Editing an antibody against a prophage antirepressor-like protein

The target was a prophage antirepressor-like protein from Rhizobium: MNFPRINTMTTEMHTGDVQRLRFVVLNGSAAYFLAKDVGSLIGLRADDDGDYRSVLEQFGISFFDAVVSDQSGPIGSHALITEQDYKRLIAEAIKRLAVA

The starting antibody Fv, numbered sequentially along each chain, was: VH: QVQLVQSGAEVKKPGASVKVSCKASGYTFTDYAIHWVRQAPGQGLEWMGTIIPELNLLNYAQKFQGRVSMTRDTSTSTVYMELSSLRYEDTAVYYCARASRNLEFSLSYLRHSYLDYWGQGTLVTVSS VL: QSVLTQPASVSGSPGQSITISCTGTSSDVGDDGYVSWYQQHPGKAPKLMIYEVSKRPSGVSSRFSGSKSGNTASLTISGLQAEDEADYYCFSYLNFTQAVFGGGTKLTVL

This is the structural model for those sequences.
Amino acid sequence: MNFPRINTMTTEMHTGDVQRLRFVVLNGSAAYFLAKDVGSLIGLRADDDGDYRSVLEQFGISFFDAVVSDQSGPIGSHALITEQDYKRLIAEAIKRLAVA
Amino acid sequence: QVQLVQSGAEVKKPGASVKVSCKASGYTFTDYAIHWVRQAPGQGLEWMGTIIPELNLLNYAQKFQGRVSMTRDTSTSTVYMELSSLRYEDTAVYYCARASRNLEFSLSYLRHSYLDYWGQGTLVTVSS
Amino acid sequence: QSVLTQPASVSGSPGQSITISCTGTSSDVGDDGYVSWYQQHPGKAPKLMIYEVSKRPSGVSSRFSGSKSGNTASLTISGLQAEDEADYYCFSYLNFTQAVFGGGTKLTVL
Repeated sequence: MNFPRINTMTTEMHTGDVQRLRFVVLNGSAAYFLAKDVGSLIGLRADDDGDYRSVLEQFGISFFDAVVSDQSGPIGSHALITEQDYKRLIAEAIKRLAVA
Repeated sequence: QVQLVQSGAEVKKPGASVKVSCKASGYTFTDYAIHWVRQAPGQGLEWMGTIIPELNLLNYAQKFQGRVSMTRDTSTSTVYMELSSLRYEDTAVYYCARASRNLEFSLSYLRHSYLDYWGQGTLVTVSS
Repeated sequence: QSVLTQPASVSGSPGQSITISCTGTSSDVGDDGYVSWYQQHPGKAPKLMIYEVSKRPSGVSSRFSGSKSGNTASLTISGLQAEDEADYYCFSYLNFTQAVFGGGTKLTVL
């Protein structure tokens, strides 16, 4: 079974720091971001178990779990969010920074 | 009519930085990615990277990783490319170019894209 | 860094057909890859001639055509004219995050 391959892009935080964002393309047609990278990017804190789900759910995010791979093979199951939800999260994070 | 208008020519010393602007008009700025491409005198085209304004995503050629910074200002429909630690071999014409719009501009179709409109180019000369 | 391989130069006489090749791998030019071609006259910005392997943008002469076979894309110019004398570049994505131009081909019209 071929697991989706991770692709890495970068983004710039408002602080000037550059962070990576990993995504996969499923069924050749839809892109999904690793929820862990998105949570970290927008300054969210994981719970005590390192989980971002409960915090991201405050933004109305639904998750899709899948096993993903890199050049070395499968790297386990990861929570994924849609490209559209990523757009929403970035827009919300920008609003919070402008107010602050 | 789609236009990409770049800032004027620059002369810089080795070790300095340069920031080139590219103002887009005639289309919805956030619907299209912008690529940066350079061409040293007598040489071929060299891809430097891509900025995806709507997603605030950056994709730099490995050769320029650590020296290039691409930013955008959606209120002025302008992208910027900054190249730091300039060397003599960075003397080139720098172009911005618009990537074609794929199905609602999705990353899953990024590999289908092509560069349909180009800026006029900005000559950057690195000289002591 | 991987590059797309083009011949450094090609030449032809007015009225003839010529073909410029662009060779990569199965992951960039091959089965799932798309290629575009750009014409550049001296001192000018590049101009898109062919996209998605074989499609022509509006305003580009039907004398320009594109194809691919295996890991090689081809730009064919029929009915060669003096104004076709220019540099030609292919472009493709190596993966979802890295793109590359070919080395360029100088076309001379004899």

Every structure and outcome here was computed, and nothing was measured in a lab.

Round one brought in heavy-chain L107->F and light-chain F96->Y, and the pair was predicted to outperform the starting design. Like the leucine, heavy-chain F107 lay against target F23, F33 and E83, but it also reached target M9. Light-chain Y96 kept the old ring's partners, target N7, F23 and V25. The larger side chain at 107 may have filled this mostly hydrophobic patch better, though the round did not separate the edits. Both were carried forward into the reference, the best design so far.

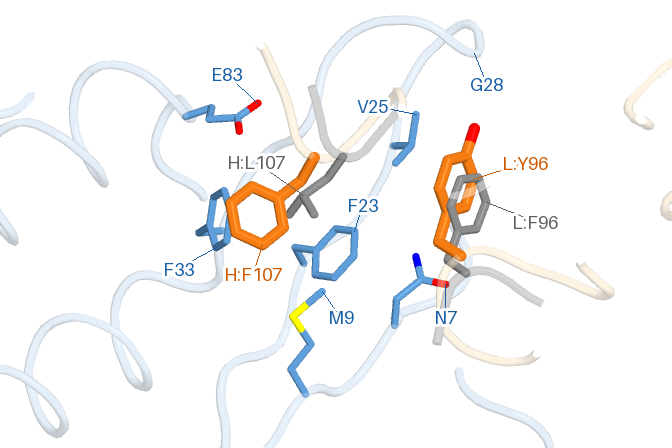
Heavy-chain L107->F and light-chain F96->Y, with old side chains gray, new ones orange, and target residues including M9, F23, V25 and F33 blue. Throughout, dashed lines are the polar contacts of just the one model drawn; some don't hold up in repeat predictions, and the text doesn't count them.

In round two, swapping in light-chain Y96->G left a far weaker predicted binder. The tyrosine had covered target N7, F23 and V25, and with glycine the antibody could not be placed reliably. I suspect that losing the ring both emptied that contact and made the loop floppier. The tyrosine stayed.

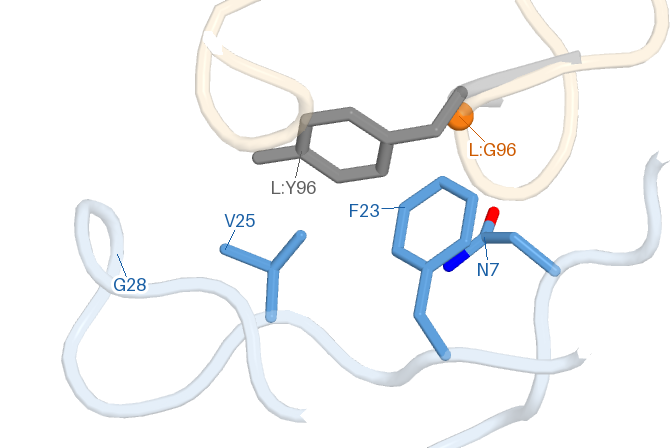
Light-chain Y96->G beside target N7, F23, V25 and G28.

With heavy-chain L57->A and S108->T present in round three, the modelled hold on the target loosened greatly. Heavy-chain L57 had rested on target M9 and L21, whereas alanine only grazed target M9 and T10. The threonine preserved serine's hydrogen bond to the backbone of target S29 and added contact with target V25. That made the shortened leucine the likelier culprit, but neither edit was tested alone, and both were dropped.

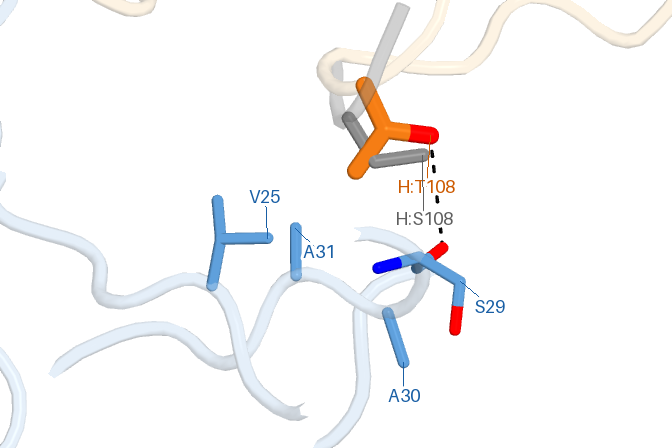
Heavy-chain S108->T beside target V25, S29, A30 and A31.

My read on round four, heavy-chain N59->D and L110->I, was no real difference in predicted affinity. Asparagine and aspartate alike only brushed target T8 and M9. The leucine had skimmed target M9 and F23, and isoleucine skimmed just F23. Such marginal contacts probably left little for conservative edits to disturb, and the reference was unchanged.

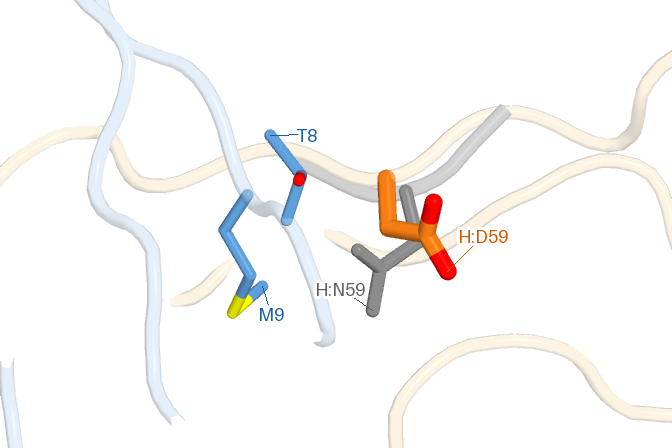
Heavy-chain N59->D beside target T8 and M9.

Round five paired heavy-chain S108->A with light-chain T97->V, and in the prediction it outperformed the reference. Alanine gave up the serine's hydrogen bond to the backbone of target S29 but sat against both S29 and A30. The threonine had touched only target N7, while valine also reached target M9 and F23. Each edit removed a hydroxyl, which plausibly suited these largely nonpolar contacts. Either could have been responsible, and both entered the reference.

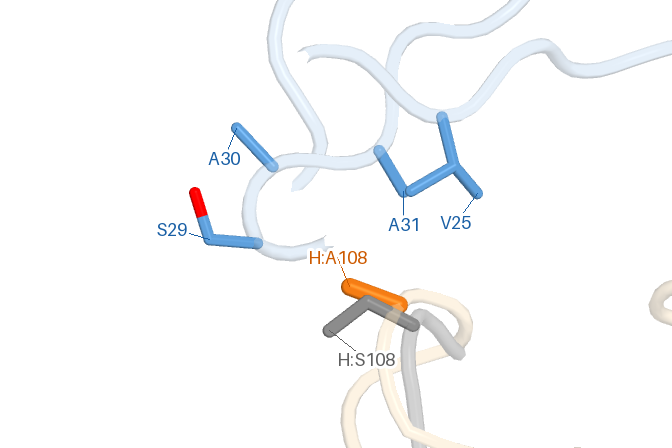
Heavy-chain S108->A beside target V25, S29, A30 and A31.

Swapping in heavy-chain F107->L and A108->S in round six gave a much weaker predicted binder. Leucine still met target M9, F23 and F33 and kept the backbone hydrogen bond to target E83, but no longer packed against that residue. Serine traded alanine's contacts with target S29 and A30 for a hydrogen bond to E83. Backbone hydrogen bonds from heavy-chain F105 to target K87 and from light-chain Y96 to target N7 also vanished, suggesting that the two reversions had unsettled their surroundings. Neither was kept.

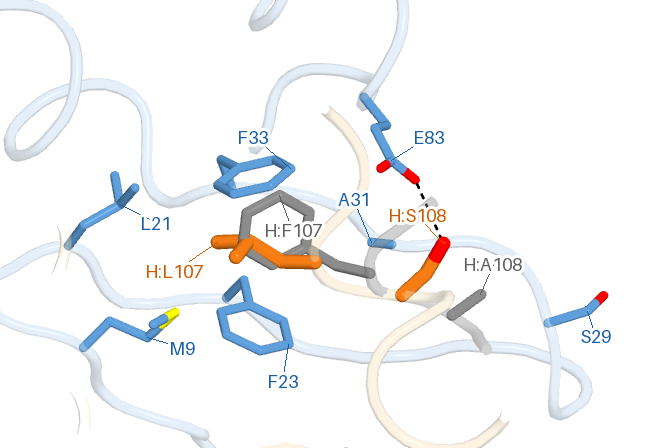
Heavy-chain F107->L and A108->S among target residues including M9, F23, S29, F33 and E83.

Once heavy-chain L55->F and F107->L were in place for round seven, the computed grip slackened sharply. Heavy-chain L55 had leaned on target I90 and I94, with a backbone hydrogen bond to target T11. Phenylalanine lay instead against target Y86, K87 and I90, without that bond. Meanwhile, leucine at 107 lost target M9 and F23. Either loss may have mattered, and the reference stood.

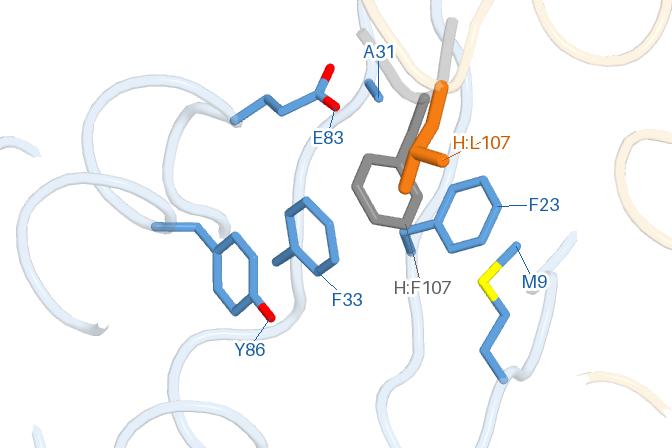
Heavy-chain F107->L beside target M9, F23, A31, F33, E83 and Y86.

For round eight, heavy-chain L57->E and Y109->F, I read the prediction as a loss in affinity. Glutamate retained target M9 and formed a hydrogen bond to target Y86, but surrendered the leucine's contacts with target T11 and L21. Position 109 hardly reached the target with either ring. My inference was that one new hydrogen bond did not repay putting a charge in a greasy spot. Both edits were set aside.

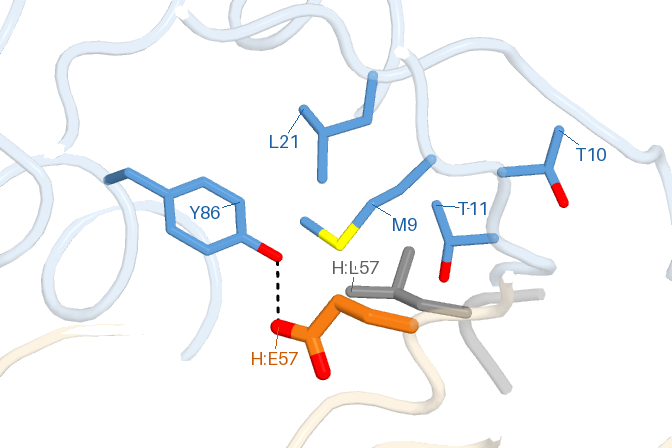
Heavy-chain L57->E beside target M9, T10, T11, L21 and Y86.

Round nine combined heavy-chain L57->K with light-chain Y96->F, and was predicted to fall far short of the reference. Leucine had contacted target M9, T11 and L21, and tyrosine target N7, F23 and V25, but the variant gave no trustworthy pose to compare. Since phenylalanine had made that same packing in the starting design, I suspected the charged lysine more. Neither edit went forward.

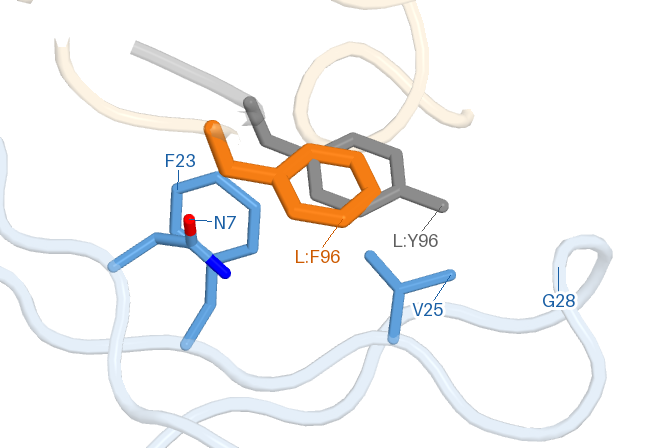
Light-chain Y96->F, with the variant laid onto the earlier design's pose, beside target N7, F23, V25 and G28.

In round ten, putting in heavy-chain E104->R left a binder predicted to be about as good. Glutamate had only just reached target K87, and arginine hydrogen-bonded to it through the backbone, which needs no particular side chain. Heavy-chain F107 and A108 lost their packing against target E83 and A30, respectively. Charge at 104 seemed to matter little, and the reference kept its glutamate.

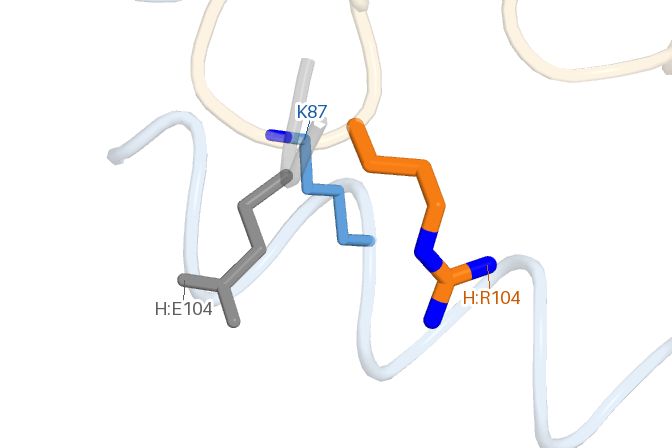
Heavy-chain E104->R beside target K87.

With heavy-chain L57->H and light-chain Y96->I present in round eleven, the predicted hold loosened. Histidine stayed on target M9 and hydrogen-bonded to the backbone of target T10, but lost target T11 and L21. The antibody took a different pose, with the isoleucine against target F33, E83, Y86 and K87, rather than the tyrosine's patch of N7, F23 and V25. The pair apparently could not anchor the earlier arrangement, and was dropped.

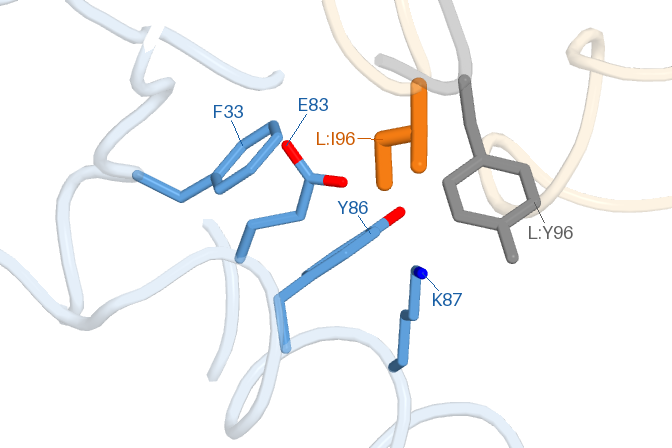
Light-chain Y96->I, with the old binder laid onto the new pose, beside target F33, E83, Y86 and K87.

My read on round twelve, heavy-chain Y114->P, was a gain in predicted affinity. Neither residue made steady contact with the target, and the only other change was that heavy-chain F107 lost target M9, so the contacts did not explain the result. Proline restricts the backbone and might have helped to shape the long third heavy-chain loop, but that is a guess. The edit joined the reference.

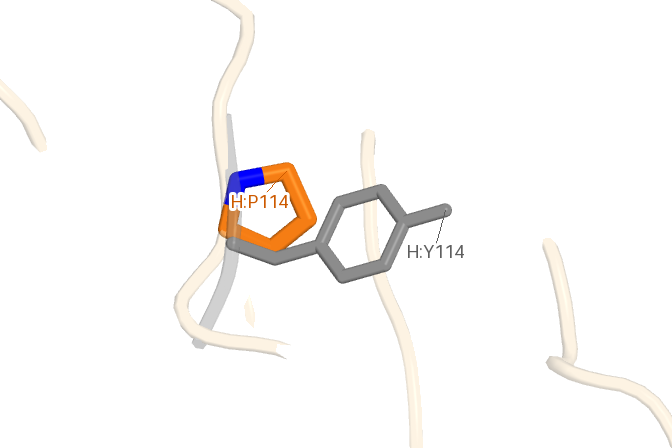
Heavy-chain Y114->P, with no target residue near enough to be drawn.

Round thirteen tested heavy-chain F107->L alone, and it was computed to underperform the reference. Leucine kept the ring's contacts with target F23, F33 and E83, and even added target A31. Farther away, however, heavy-chain L57 lost target T11 and L21, and heavy-chain L55 moved from target I90 to Y86. The ring may therefore have helped to seat the neighboring loop as well as its own. Phenylalanine stayed.

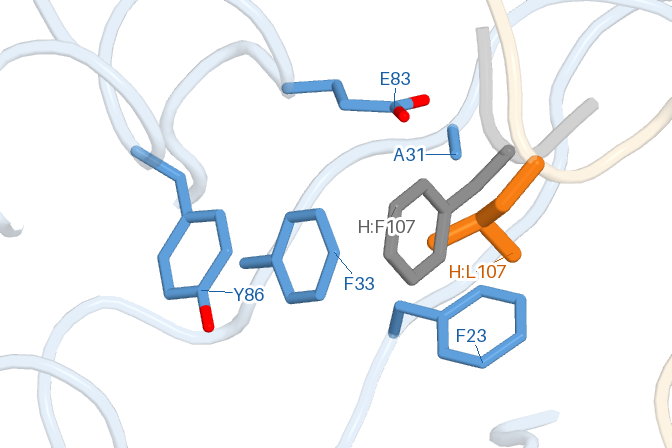
Heavy-chain F107->L beside target F23, A31, F33, E83 and Y86.

Swapping in heavy-chain F107->L and light-chain Y96->R for round fourteen made the expected binding far weaker. The two rings had shared target F23, with the phenylalanine also on target F33 and E83 and the tyrosine on target N7 and V25. Without them, no dependable pose emerged. Leucine alone had done less harm, so arginine probably added to the damage by bringing a charge to a nonpolar surface. The reference held its place.

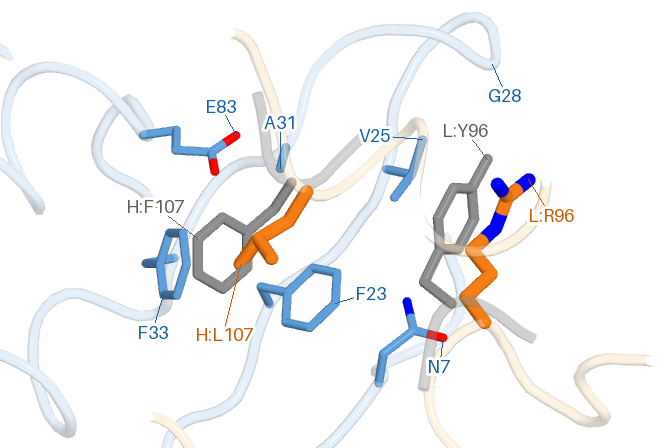
Heavy-chain F107->L and light-chain Y96->R among target residues including N7, F23, V25, F33 and E83.

Given heavy-chain L110->V and light-chain N95->I in round fifteen, the modelled hold weakened drastically. The leucine had only grazed target F23, and the asparagine target N7, yet the variant's position on the target became uncertain. Those faint contacts did not account for so large a loss. Perhaps the beta-branched replacements distorted the loops that carried the two rings. Both edits were discarded.

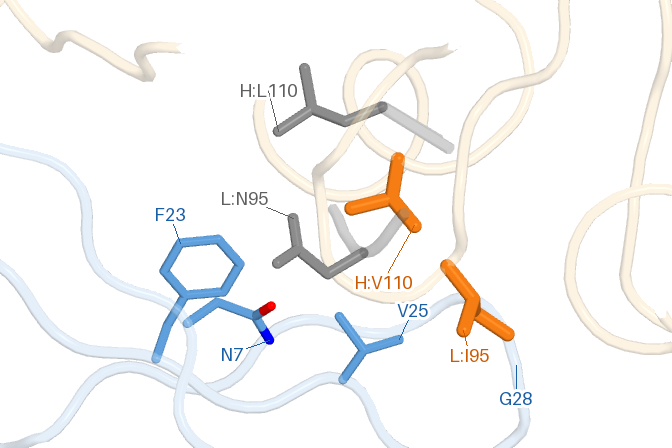
Heavy-chain L110->V and light-chain N95->I beside target N7, F23, V25 and G28.

For round sixteen, heavy-chain N56->Q and F107->N, my read was a large loss in predicted affinity. Glutamine preserved the backbone hydrogen bond from position 56 to target T11. Asparagine at 107, though, left target F23, F33 and E83 and merely brushed target G28 and S29, while heavy-chain F105 moved onto target M9 and F23. It looked as if the hydrophobic patch had rejected the small polar residue and taken another ring instead. Neither edit was kept.

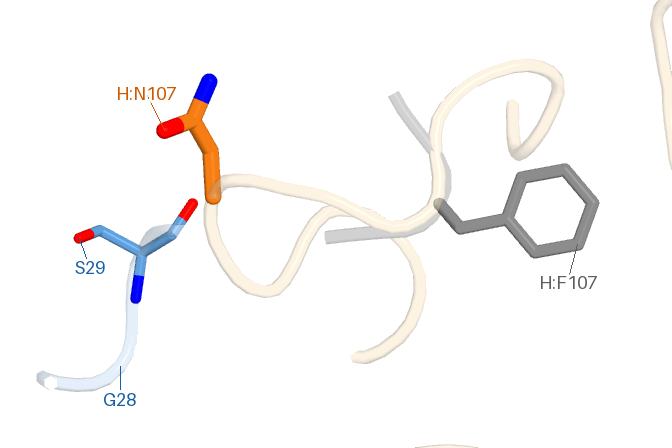
Heavy-chain F107->N, with the old binder laid onto the new pose, beside target G28 and S29.

The best design overall was the reference from round twelve, carrying heavy-chain L107->F, S108->A and Y114->P with light-chain F96->Y and T97->V. Its interface was modelled with confidence, and it was predicted to bind far better than the starting design.

Its sequence was: VH: QVQLVQSGAEVKKPGASVKVSCKASGYTFTDYAIHWVRQAPGQGLEWMGTIIPELNLLNYAQKFQGRVSMTRDTSTSTVYMELSSLRYEDTAVYYCARASRNLEFSFAYLRHSPLDYWGQGTLVTVSS VL: QSVLTQPASVSGSPGQSITISCTGTSSDVGDDGYVSWYQQHPGKAPKLMIYEVSKRPSGVSSRFSGSKSGNTASLTISGLQAEDEADYYCFSYLNYVQAVFGGGTKLTVL

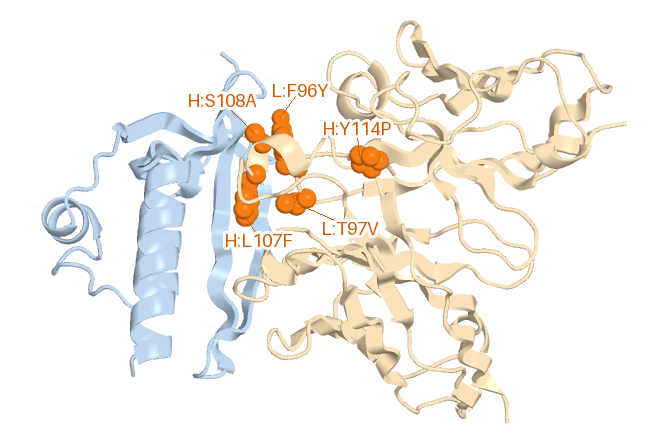
The whole final complex, with the target pale blue, the binder pale orange, and side chains that differ from the start as orange spheres.

So what did this target want from a binder? Above all, the predictions favored nonpolar cover for the strand surface formed by target M9, L21, F23, V25 and F33. That meant phenylalanine at heavy-chain 107 and an aromatic ring at light-chain 96, both supported by single edits. On the evidence of paired edits, it also meant leucine at heavy-chain 57, a small alanine at heavy-chain 108 and valine at light-chain 97. Around that core, the favored design rested heavy-chain L55 on target I90 and made hydrogen bonds, mostly involving backbone, to target T8, T10, T11, E83 and K87. Proline at heavy-chain 114 was favored without any steady contact.

The predictions went against smaller or polar residues at heavy-chain 107 and against removing the ring at light-chain 96. They also disfavored every variant with a short, polar or charged residue at heavy-chain 57, even when it formed a new hydrogen bond. The rim tolerated a charge reversal at heavy-chain 104, but not valine at heavy-chain 110 together with isoleucine at light-chain 95, so a faint contact was no guarantee that a position was free to change.